The surface this antibody Fv covered on its target, a bacterial DUF4911 domain-containing protein, had two parts. One was a stretch of strands mixing hydrophobic side chains with glutamates, and the other was a helix face lined with lysines and small polar residues.

Target sequence: MSESVLRIYFPKEEIVFLQTLIESLEGKAMILYTYVEENVGIMDLSFDSKFSKDINSFLKEVSEYFPLIYEPVNFGNA

Starting Fv: VH: EVQLVQSGAEVKKPGSSVKVSCKASGYTFNNYAISWVRQAPGQGLEWMGEILPIRGTTYYAQKFQGRVTITADESTSTAYMELSSLRSEDTAVYYCARSDGGAFDPLLYWGQGTLVTVSS VL: NFMLTQPHSVSESPGKTVTISCTRSSGSIGGYYVQWYQQRPGSAPTTVIYRDDKRPSGVPDRFSGSIDSSSNSASLTISGLKTEDEADYYCQSYDLRLGIAVFGGGTKLTVL

Predicted structure:
């Protein structure tokens, strides 16, 4: 099994809304952490790499409702 | 309208460094990743790295690790690529490109390119 | 990391259809999205296909993208070829886990 993790940056006011929307992924992804830093909401989302396109499509759809950007958490590049 | 305007052509000696700028306009700078891609004469496109400005996070191709530094300055909406220890093989056109969102999203907007010539 | 292999050149007559392939060396071509870039001589690249099969605004619908899992490849198809389509074409994808982008070697399209 190959795990991918994305770190998502979004308006802190949208934390509960984003958490609720992620539940619509029906177990394809798991929230690892959610926290706020300098007024930015930050969420690490874990998923099996086979769902990478599903997760990207979902995040693009969510970005139509509020500003959202993301990046892979790549521990091997340190 | 989204625009990426790069700094002008440069001629450099081997062993020196070059820093190419990419000034962005028409969008909220911090919200979109910027990639750097180069093209040697007669060759294909070669990815160098990417920055996500909101966090300053950078990703580099292994080939350039240790020689390339990509930075971003939100106050001027400008990304930079600095390549050190230049060799003649680094002669290329250097492009910046903006993603469709986060890191590793599709590149949709391209700068005009900056020719860097490295000659003895 | 994986490689993306393209034919070095392809050619076809105006009005006809051409398909440019992009074969992934390891892992599934469907593992992440494929983009296609067009580059005319002396110009910056422009994006003609993103996320496998989407066209940016202003790109004619005669450009289409597809994925074939059985051959582990992506394809760019250009129908109704025009002389203005003569360009170099690059496919590109990402390895999301490693945080890198991979470009194909490019294909020179000649419209005869």
């Amino acid at each position: 099994m190959s795990e991918s993790v994305l770190r998502i940056y979004f308006p802190k006011e949208e934390i509960v809304f984003l958490q609720t929307l992620i539940e619509s992924l029906e177990g394809k992804a798991m929230i690892l952490y959610t926290y706020v830093e300098e007024n930015v909401g930050i969420m690490d989302l874990s998923f099996d790499s086979k769902f990478s396109k599903d997760i990207n499509s979902f995040l693009k759809e969510v970005s139509e409702y509020f500003p959202l950007i993301y990046e892979p958490v790549n521990f091997g590049n340190a | 309208e989204v625009q990426l305007v790069q700094s002008g052509a440069e001629v450099k000696k081997p062993g020196s460094s070059v820093k190419v700028s990419c000034k962005a306009s028409g969008y909220t700078f911090n919200n979109y990743a910027i990639s750097w891609v180069r093209q040697a004469p007669g060759q294909g496109l070669e990815w160098m790295g990417e920055i996500l400005p909101i966090r300053g996070t950078t990703y580099y191709a292994q080939k350039f690790q240790g020689r390339v530094t990509i930075t971003a300055d939100e106050s001027t909406s400008t990304a930079y690529m600095e390549l050190s220890s230049l060799r003649s093989e680094d002669t290329a056109v250097y492009y910046c490109a903006r993603s469709d969102g986060g890191a590793f999203d599709p590149l949709l907007y391209w700068g005009q390119g900056t020719l860097v010539t490295v000659s003895s | 990391n994986f490689m993306l292999t393209q034919p070095h050149s392809v050619s076809e007559s105006p009005g006809k259809t051409v398909t440019i392939s992009c074969t992934r060396s390891s892992g599934s071509i469907g593992g992440y999205y494929v983009q296609w870039y067009q580059q005319r001589p002396g110009s910056a690249p422009t994006t003609v296909i993103y996320r496998d099969d989407k066209r940016p605004s202003g790109v004619p619908d005669r450009f289409s993208g597809s994925i074939d899992s059985s051959s582990n490849s992506a394809s760019l198809t250009i129908s109704g070829l025009k002389t203005e389509d003569e360009a170099d074409y690059y496919c590109q994808s990402y390895d999301l886990r490693l945080g890198i982008a991979v470009f194909g070697g490019g294909t020179k399209l000649t419209v005869l």

All structures here were modelled, and computation rather than experiment decided whether a substitution helped, hurt or made no difference. Binder residues carry H: or L: for the heavy or light chain, and target residues have no prefix. Numbering runs sequentially along each chain, without an antibody numbering scheme.

In the starting model, CDR-H2 lay against Y9, E37, I69, E71 and P72 on the strands, while CDR-L1 and CDR-L2 met S52, K53, N56 and K60 on the helix. CDR-H3 spanned the two. Each trial was built on and compared with the best design so far, called the parent.

## Trial 1: H:N31D and H:T57R

With H:N31D in CDR-H1 and H:T57R in CDR-H2, the design came out far behind in the prediction. H:N31 had only grazed I69, whereas H:T57 had rested against E71 and hydrogen-bonded to it. Arginine might seem a natural partner for that glutamate, but the variant gave no reliable binding mode. Its long side chain may have fitted poorly where threonine sat, though the new aspartate could also have contributed.

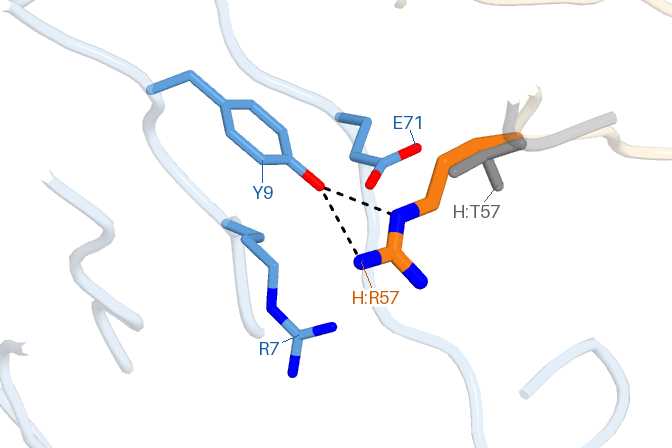
H:T57R near R7, Y9 and E71, with the old side chain in gray, the new one in orange and target residues in blue. Each close-up shows one of several predicted models, with close polar atoms joined by dashes; the text follows the consensus of the predictions, so the two can differ.

## Trial 2: H:L108K and L:G31Y

Combining H:L108K in CDR-H3 with L:G31Y in CDR-L1 gave what was expected to be a much stronger binder, and it became the parent. Neither leucine nor lysine at H:108 made lasting contact with the target. L:G31 had merely brushed S52, but the tyrosine lay against S49 and K50, in the loop before the helix. Elsewhere, L:R97 gained a hydrogen bond to the E3 backbone, and L:Y32 lost its bond to N56.

An aromatic ring can cover a serine and the aliphatic stem of a lysine, so added buried surface is a plausible explanation, although neither substitution was tested alone.

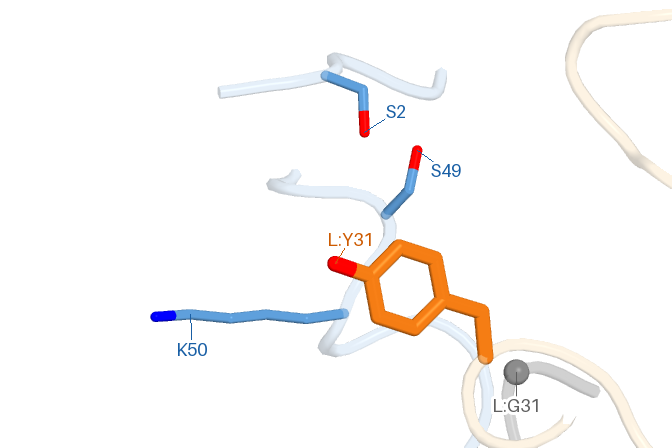
L:G31Y with target residues S2, S49 and K50.

## Trial 3: H:G101I and L:D52N

H:G101I in CDR-H3 and L:D52N in CDR-L2 put the variant far behind the parent in the prediction. L:D52 had formed a salt bridge with K53, which a neutral asparagine cannot reproduce. H:G101 had been in glancing contact with K60 and I69, and a branched isoleucine there could crowd the interface or restrict the loop. Both explanations remained tentative, because the variant could not be placed on the target with confidence.

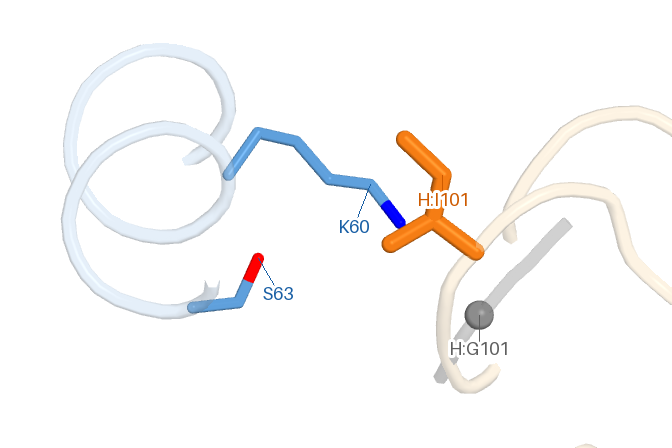
H:G101I near K60 and S63, with the variant laid onto the parent's pose.

## Trial 4: H:Y59K and L:Y33T

The variant carrying H:Y59K in CDR-H2 and L:Y33T in CDR-L1 was expected to be a much weaker binder. H:Y59 had hydrogen-bonded to E71 and the P72 backbone while leaning on the proline. L:Y33 had done a similar job on the helix, bonding to the K53 backbone and covering K53 and N56. The lysine only skimmed P72 and N74, and the threonine scarcely reached K53 and N56. New packing between H:L52 and Y9 apparently could not make up for two rings that each supplied both surface and hydrogen bonding.

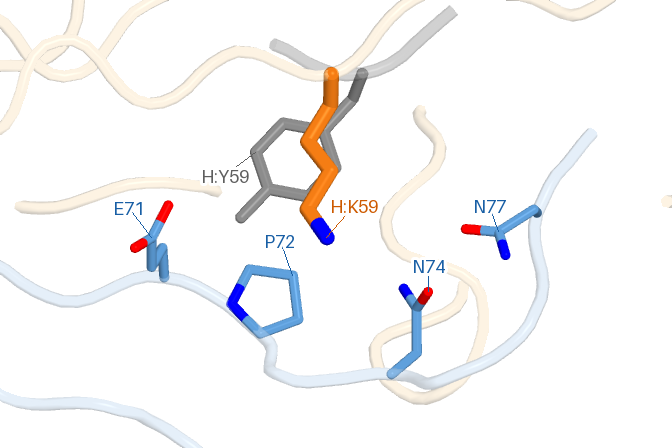
H:Y59K alongside E71, P72, N74 and N77.

## Trial 5: L:G30L and L:Y32L

Two CDR-L1 substitutions, L:G30L and L:Y32L, together came out behind by a wide margin in the prediction. In the parent, the L:G30 backbone had hydrogen-bonded to K53, and L:Y32 had sat against S52. The variant adopted a different pose, with L:L32 on I69 and L:L30 just reaching E71. These positions had moved from the helix to the strands, perhaps because the leucines suited the polar helix face poorly.

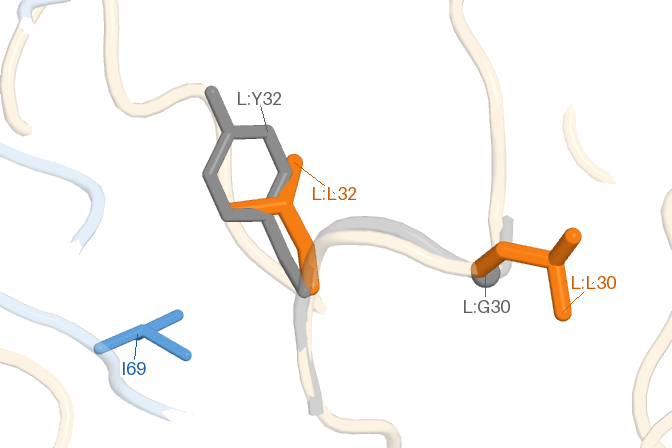
L:Y32L and L:G30L with I69, the parent laid onto the variant's pose.

## Trial 6: H:D105Q and L:D52E

H:D105Q in CDR-H3, paired with L:D52E, was expected to make a far weaker binder. H:D105 had linked helix and strand through hydrogen bonds to N56 and Y70 and a salt bridge to K60. Glutamine removed that charge and added length, while glutamate at L:52 kept the charge that had paired with K53 but also lengthened the side chain. No dependable complex emerged, which suggested that this polar network was sensitive even to conservative changes.

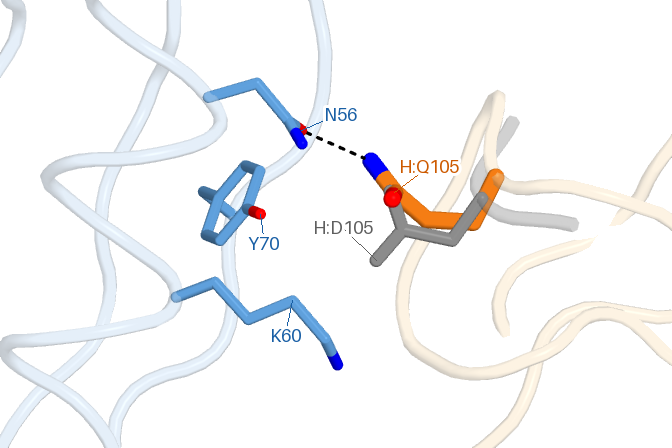
H:D105Q with N56, K60 and Y70.

## Trial 7: H:T57Y and L:Y33Q

The prediction placed H:T57Y with L:Y33Q far behind the parent. The pair replaced the threonine bonded to E71 and the ring that covered K53 and N56, disturbing both halves of the interface at once. The modelled arrangement was too uncertain to show what either new side chain did.

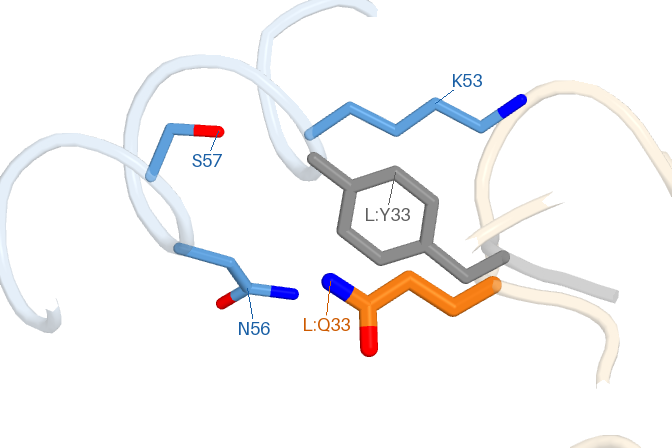
L:Y33Q beside K53, N56 and S57.

## Trial 8: H:T57K and H:T58N

The neighbouring CDR-H2 substitutions H:T57K and H:T58N produced a design expected to bind much more weakly. The lysine still lay against E71, but it lost threonine's hydrogen bond and formed no salt bridge in return. H:T58 had lightly touched N77, and the asparagine found no consistent partner. L:R97 also lost its contacts with S2 and the E3 backbone. As in trial 1, a positive charge near E71 seemed a poor replacement for a short, well-placed hydroxyl.

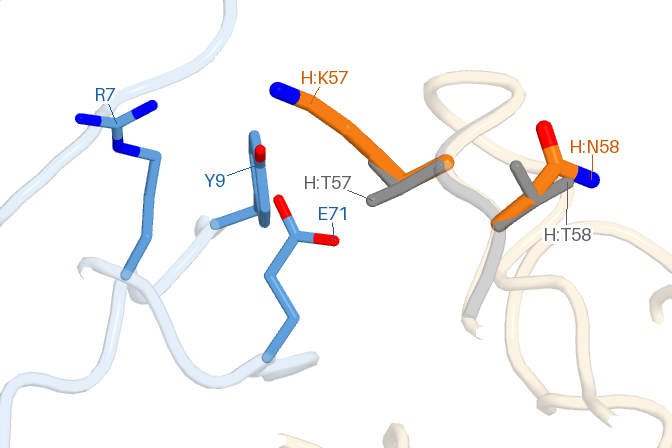
H:T57K and H:T58N with R7, Y9 and E71.

## Trial 9: H:R55Q and H:F104W

With H:R55Q in CDR-H2 and H:F104W in CDR-H3, the design fell far behind in the prediction. H:R55 had lain along Y9 and formed a salt bridge with E37, and H:F104 had rested on P72. The variant had no trustworthy pose. Loss of the charge pair, an oversized ring at the proline, or both could have been responsible.

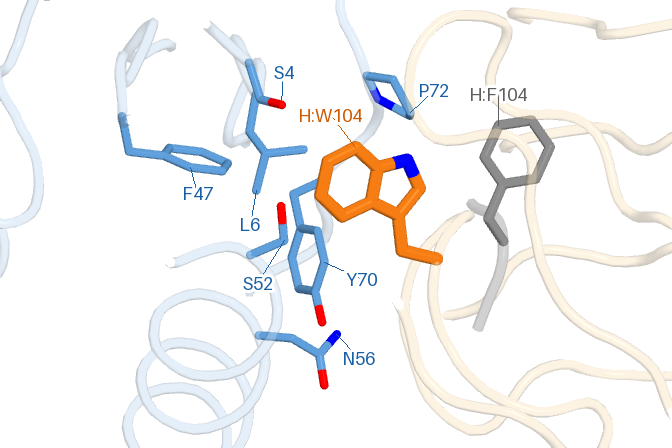
H:F104W among target residues including L6, F47, Y70 and P72.

## Trial 10: H:T57H and H:G102W

H:T57H together with H:G102W in CDR-H3 was expected to give a weaker binder. Histidine preserved the packing and hydrogen bond with E71 and added a bond to Y9. Tryptophan settled against Y70, where glycine had only brushed I69 and Y70, and H:Y59 gained packing on E71. The one contact lost was between L:R97 and S2, so the contacts did not readily explain the decline.

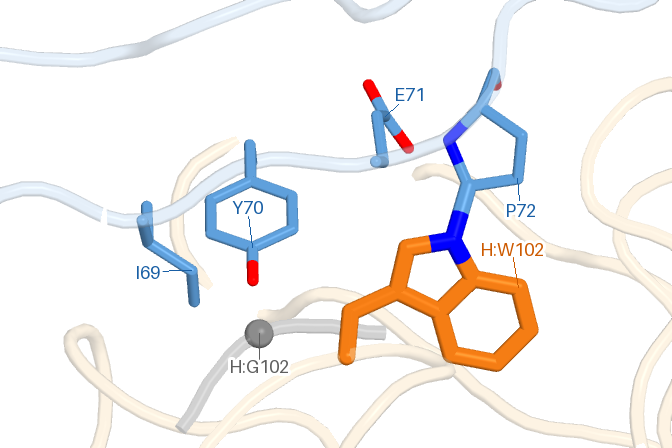
H:G102W next to I69, Y70, E71 and P72.

## Trial 11: H:S99T and L:Y94S

The pair H:S99T in CDR-H3 and L:Y94S in CDR-L3 came out ahead in the prediction and was carried forward as the new parent. Neither position held a stable contact with the target before or after, so direct interactions did not account for the gain. An effect on the shape or mutual packing of the two loops is possible, but it could not be assigned to either substitution.

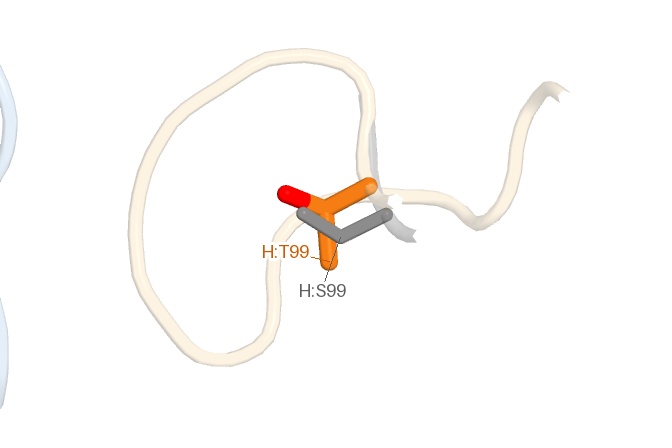
H:S99T, with no target residue close enough to be drawn.

## Trial 12: H:G101Q and H:G102L

Replacing both CDR-H3 glycines, through H:G101Q and H:G102L, was expected to yield a much weaker binder. The new residues touched more of the target than the glycines had: glutamine met K60 and bonded to the L68 backbone, and leucine covered Y70. L:Y31 also gained a backbone bond with K53.

However, H:A103 lost its backbone-to-backbone hydrogen bond with Y70 and its packing on E71, and H:D105 lost its bond to Y70. The glycines probably allowed the loop to lie close enough to the strand to make those contacts.

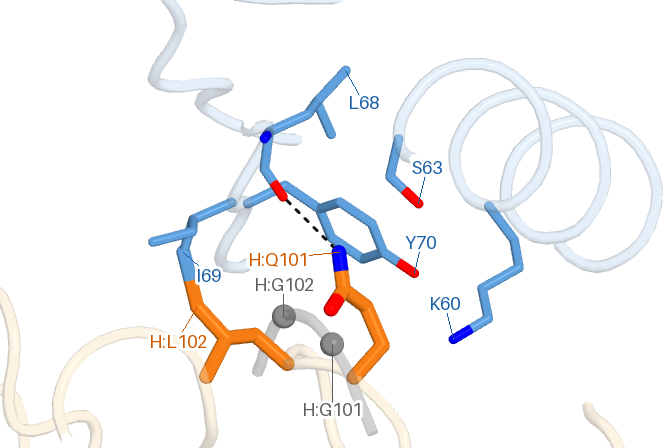
H:G102L and H:G101Q with K60, S63, L68, I69 and Y70.

## Trial 13: H:I54L and L:R97S

H:I54L in CDR-H2 and L:R97S in CDR-L3 finished about level with the parent in the prediction, and they were not kept. Leucine covered Y9 and I69 as isoleucine had. Serine gave up arginine's packing on S2 and its bond to the E3 backbone, leaving only faint contacts, while H:N31 gained packing on I69. Either the contacts near the target's N-terminus mattered little, or small gains offset their loss.

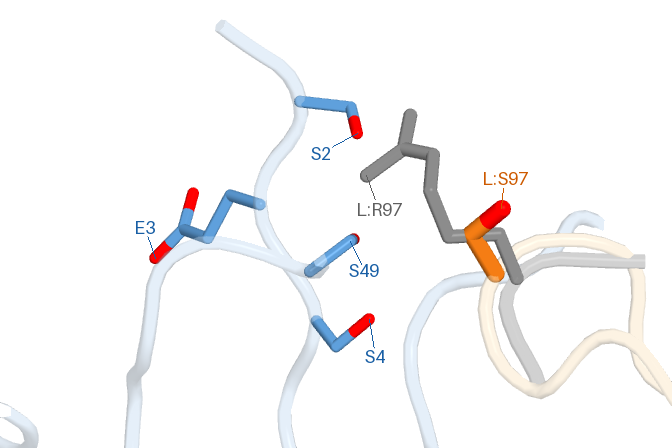
L:R97S with S2, E3, S4 and S49.

## Trial 14: H:D100S and L:G30L

H:D100S in CDR-H3, combined with L:G30L, came out behind in the prediction. Both positions kept their backbone hydrogen bonds, to K60 and K53 respectively. In this parent the salt bridge to K60 came from H:D100, and when serine removed it, H:D105 took it up. L:R51 switched its hydrogen bond from N56 to S57 and no longer sat close to the like charge of K60.

Having one less acid near K60 may have been the cost. Since L:G30L stayed on the helix here, the changed pose in trial 5 more likely involved L:Y32L.

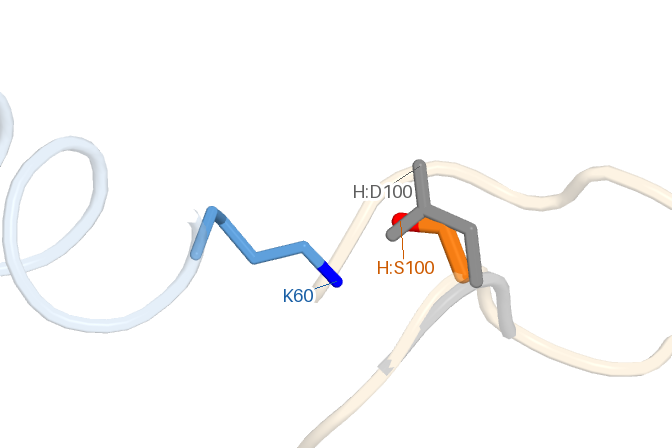
H:D100S beside K60.

## Trial 15: H:T57Y and H:G102W

A design with both H:T57Y and H:G102W was expected to be a far weaker binder. Tyrosine touched E71 without threonine's hydrogen bond. Tryptophan spread across L59, K60, S63, L68, I69 and Y70 and bonded to the L68 backbone. Meanwhile H:D105 gained a salt bridge to K60 but lost its bonds to N56 and Y70, and H:I54 came away from Y9. As in trial 12, extra bulk appeared to add surface at the expense of existing hydrogen bonds.

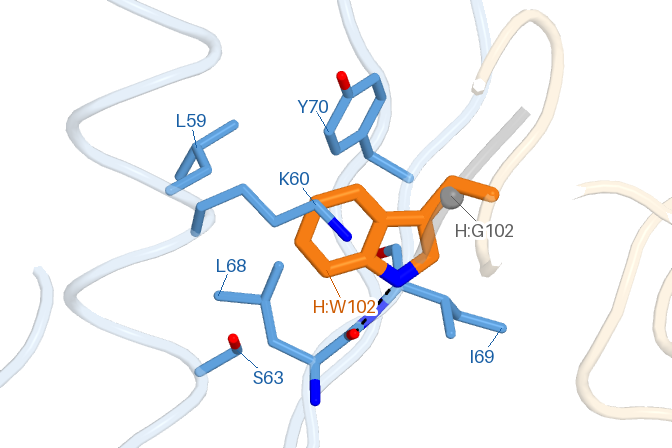
H:G102W with L59, K60, S63, L68, I69 and Y70.

## The final design and what the target wanted

The best design was the one from trial 11, carrying H:S99T, H:L108K, L:G31Y and L:Y94S. It was expected to be a much stronger binder than the starting Fv, and its interface was modelled with confidence.

Final Fv: VH: EVQLVQSGAEVKKPGSSVKVSCKASGYTFNNYAISWVRQAPGQGLEWMGEILPIRGTTYYAQKFQGRVTITADESTSTAYMELSSLRSEDTAVYYCARTDGGAFDPLKYWGQGTLVTVSS VL: NFMLTQPHSVSESPGKTVTISCTRSSGSIGYYYVQWYQQRPGSAPTTVIYRDDKRPSGVPDRFSGSIDSSSNSASLTISGLKTEDEADYYCQSSDLRLGIAVFGGGTKLTVL

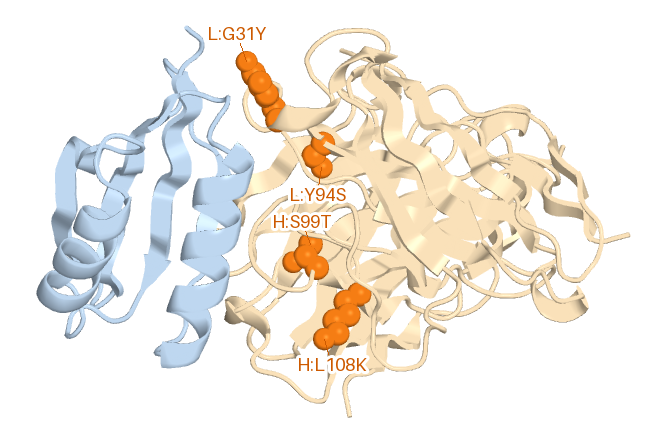
The whole final complex, with the target in pale blue, the binder in pale orange and the side chains that differ from the start as orange spheres.

Because substitutions always came in pairs, the preferences at single positions are inferences. On the strands, the predictions favored aliphatic side chains at H:52 and H:54 over Y9 and I69, with either isoleucine or leucine acceptable at H:54. They also favored arginine at H:55 for E37, a small hydrogen-bonding threonine at H:57 for E71, and the rings of H:Y59 and H:F104 on P72. Glycines at H:101 and H:102 seemed to help the H:A103 backbone pair with Y70.

On the helix, the predictions favored aspartates at L:52 for K53, at H:100 for K60, and at H:105 for N56 and the nearby strand residue Y70. Tyrosines at L:31 to L:33 covered the stretch from S49 to N56. The pairs that came out ahead changed only positions with little or no previous target contact. The predictions argued against removing the interface tyrosines, neutralizing salt-bridge partners, and putting long or bulky side chains at H:57, H:101 or H:102, even when these added contacts.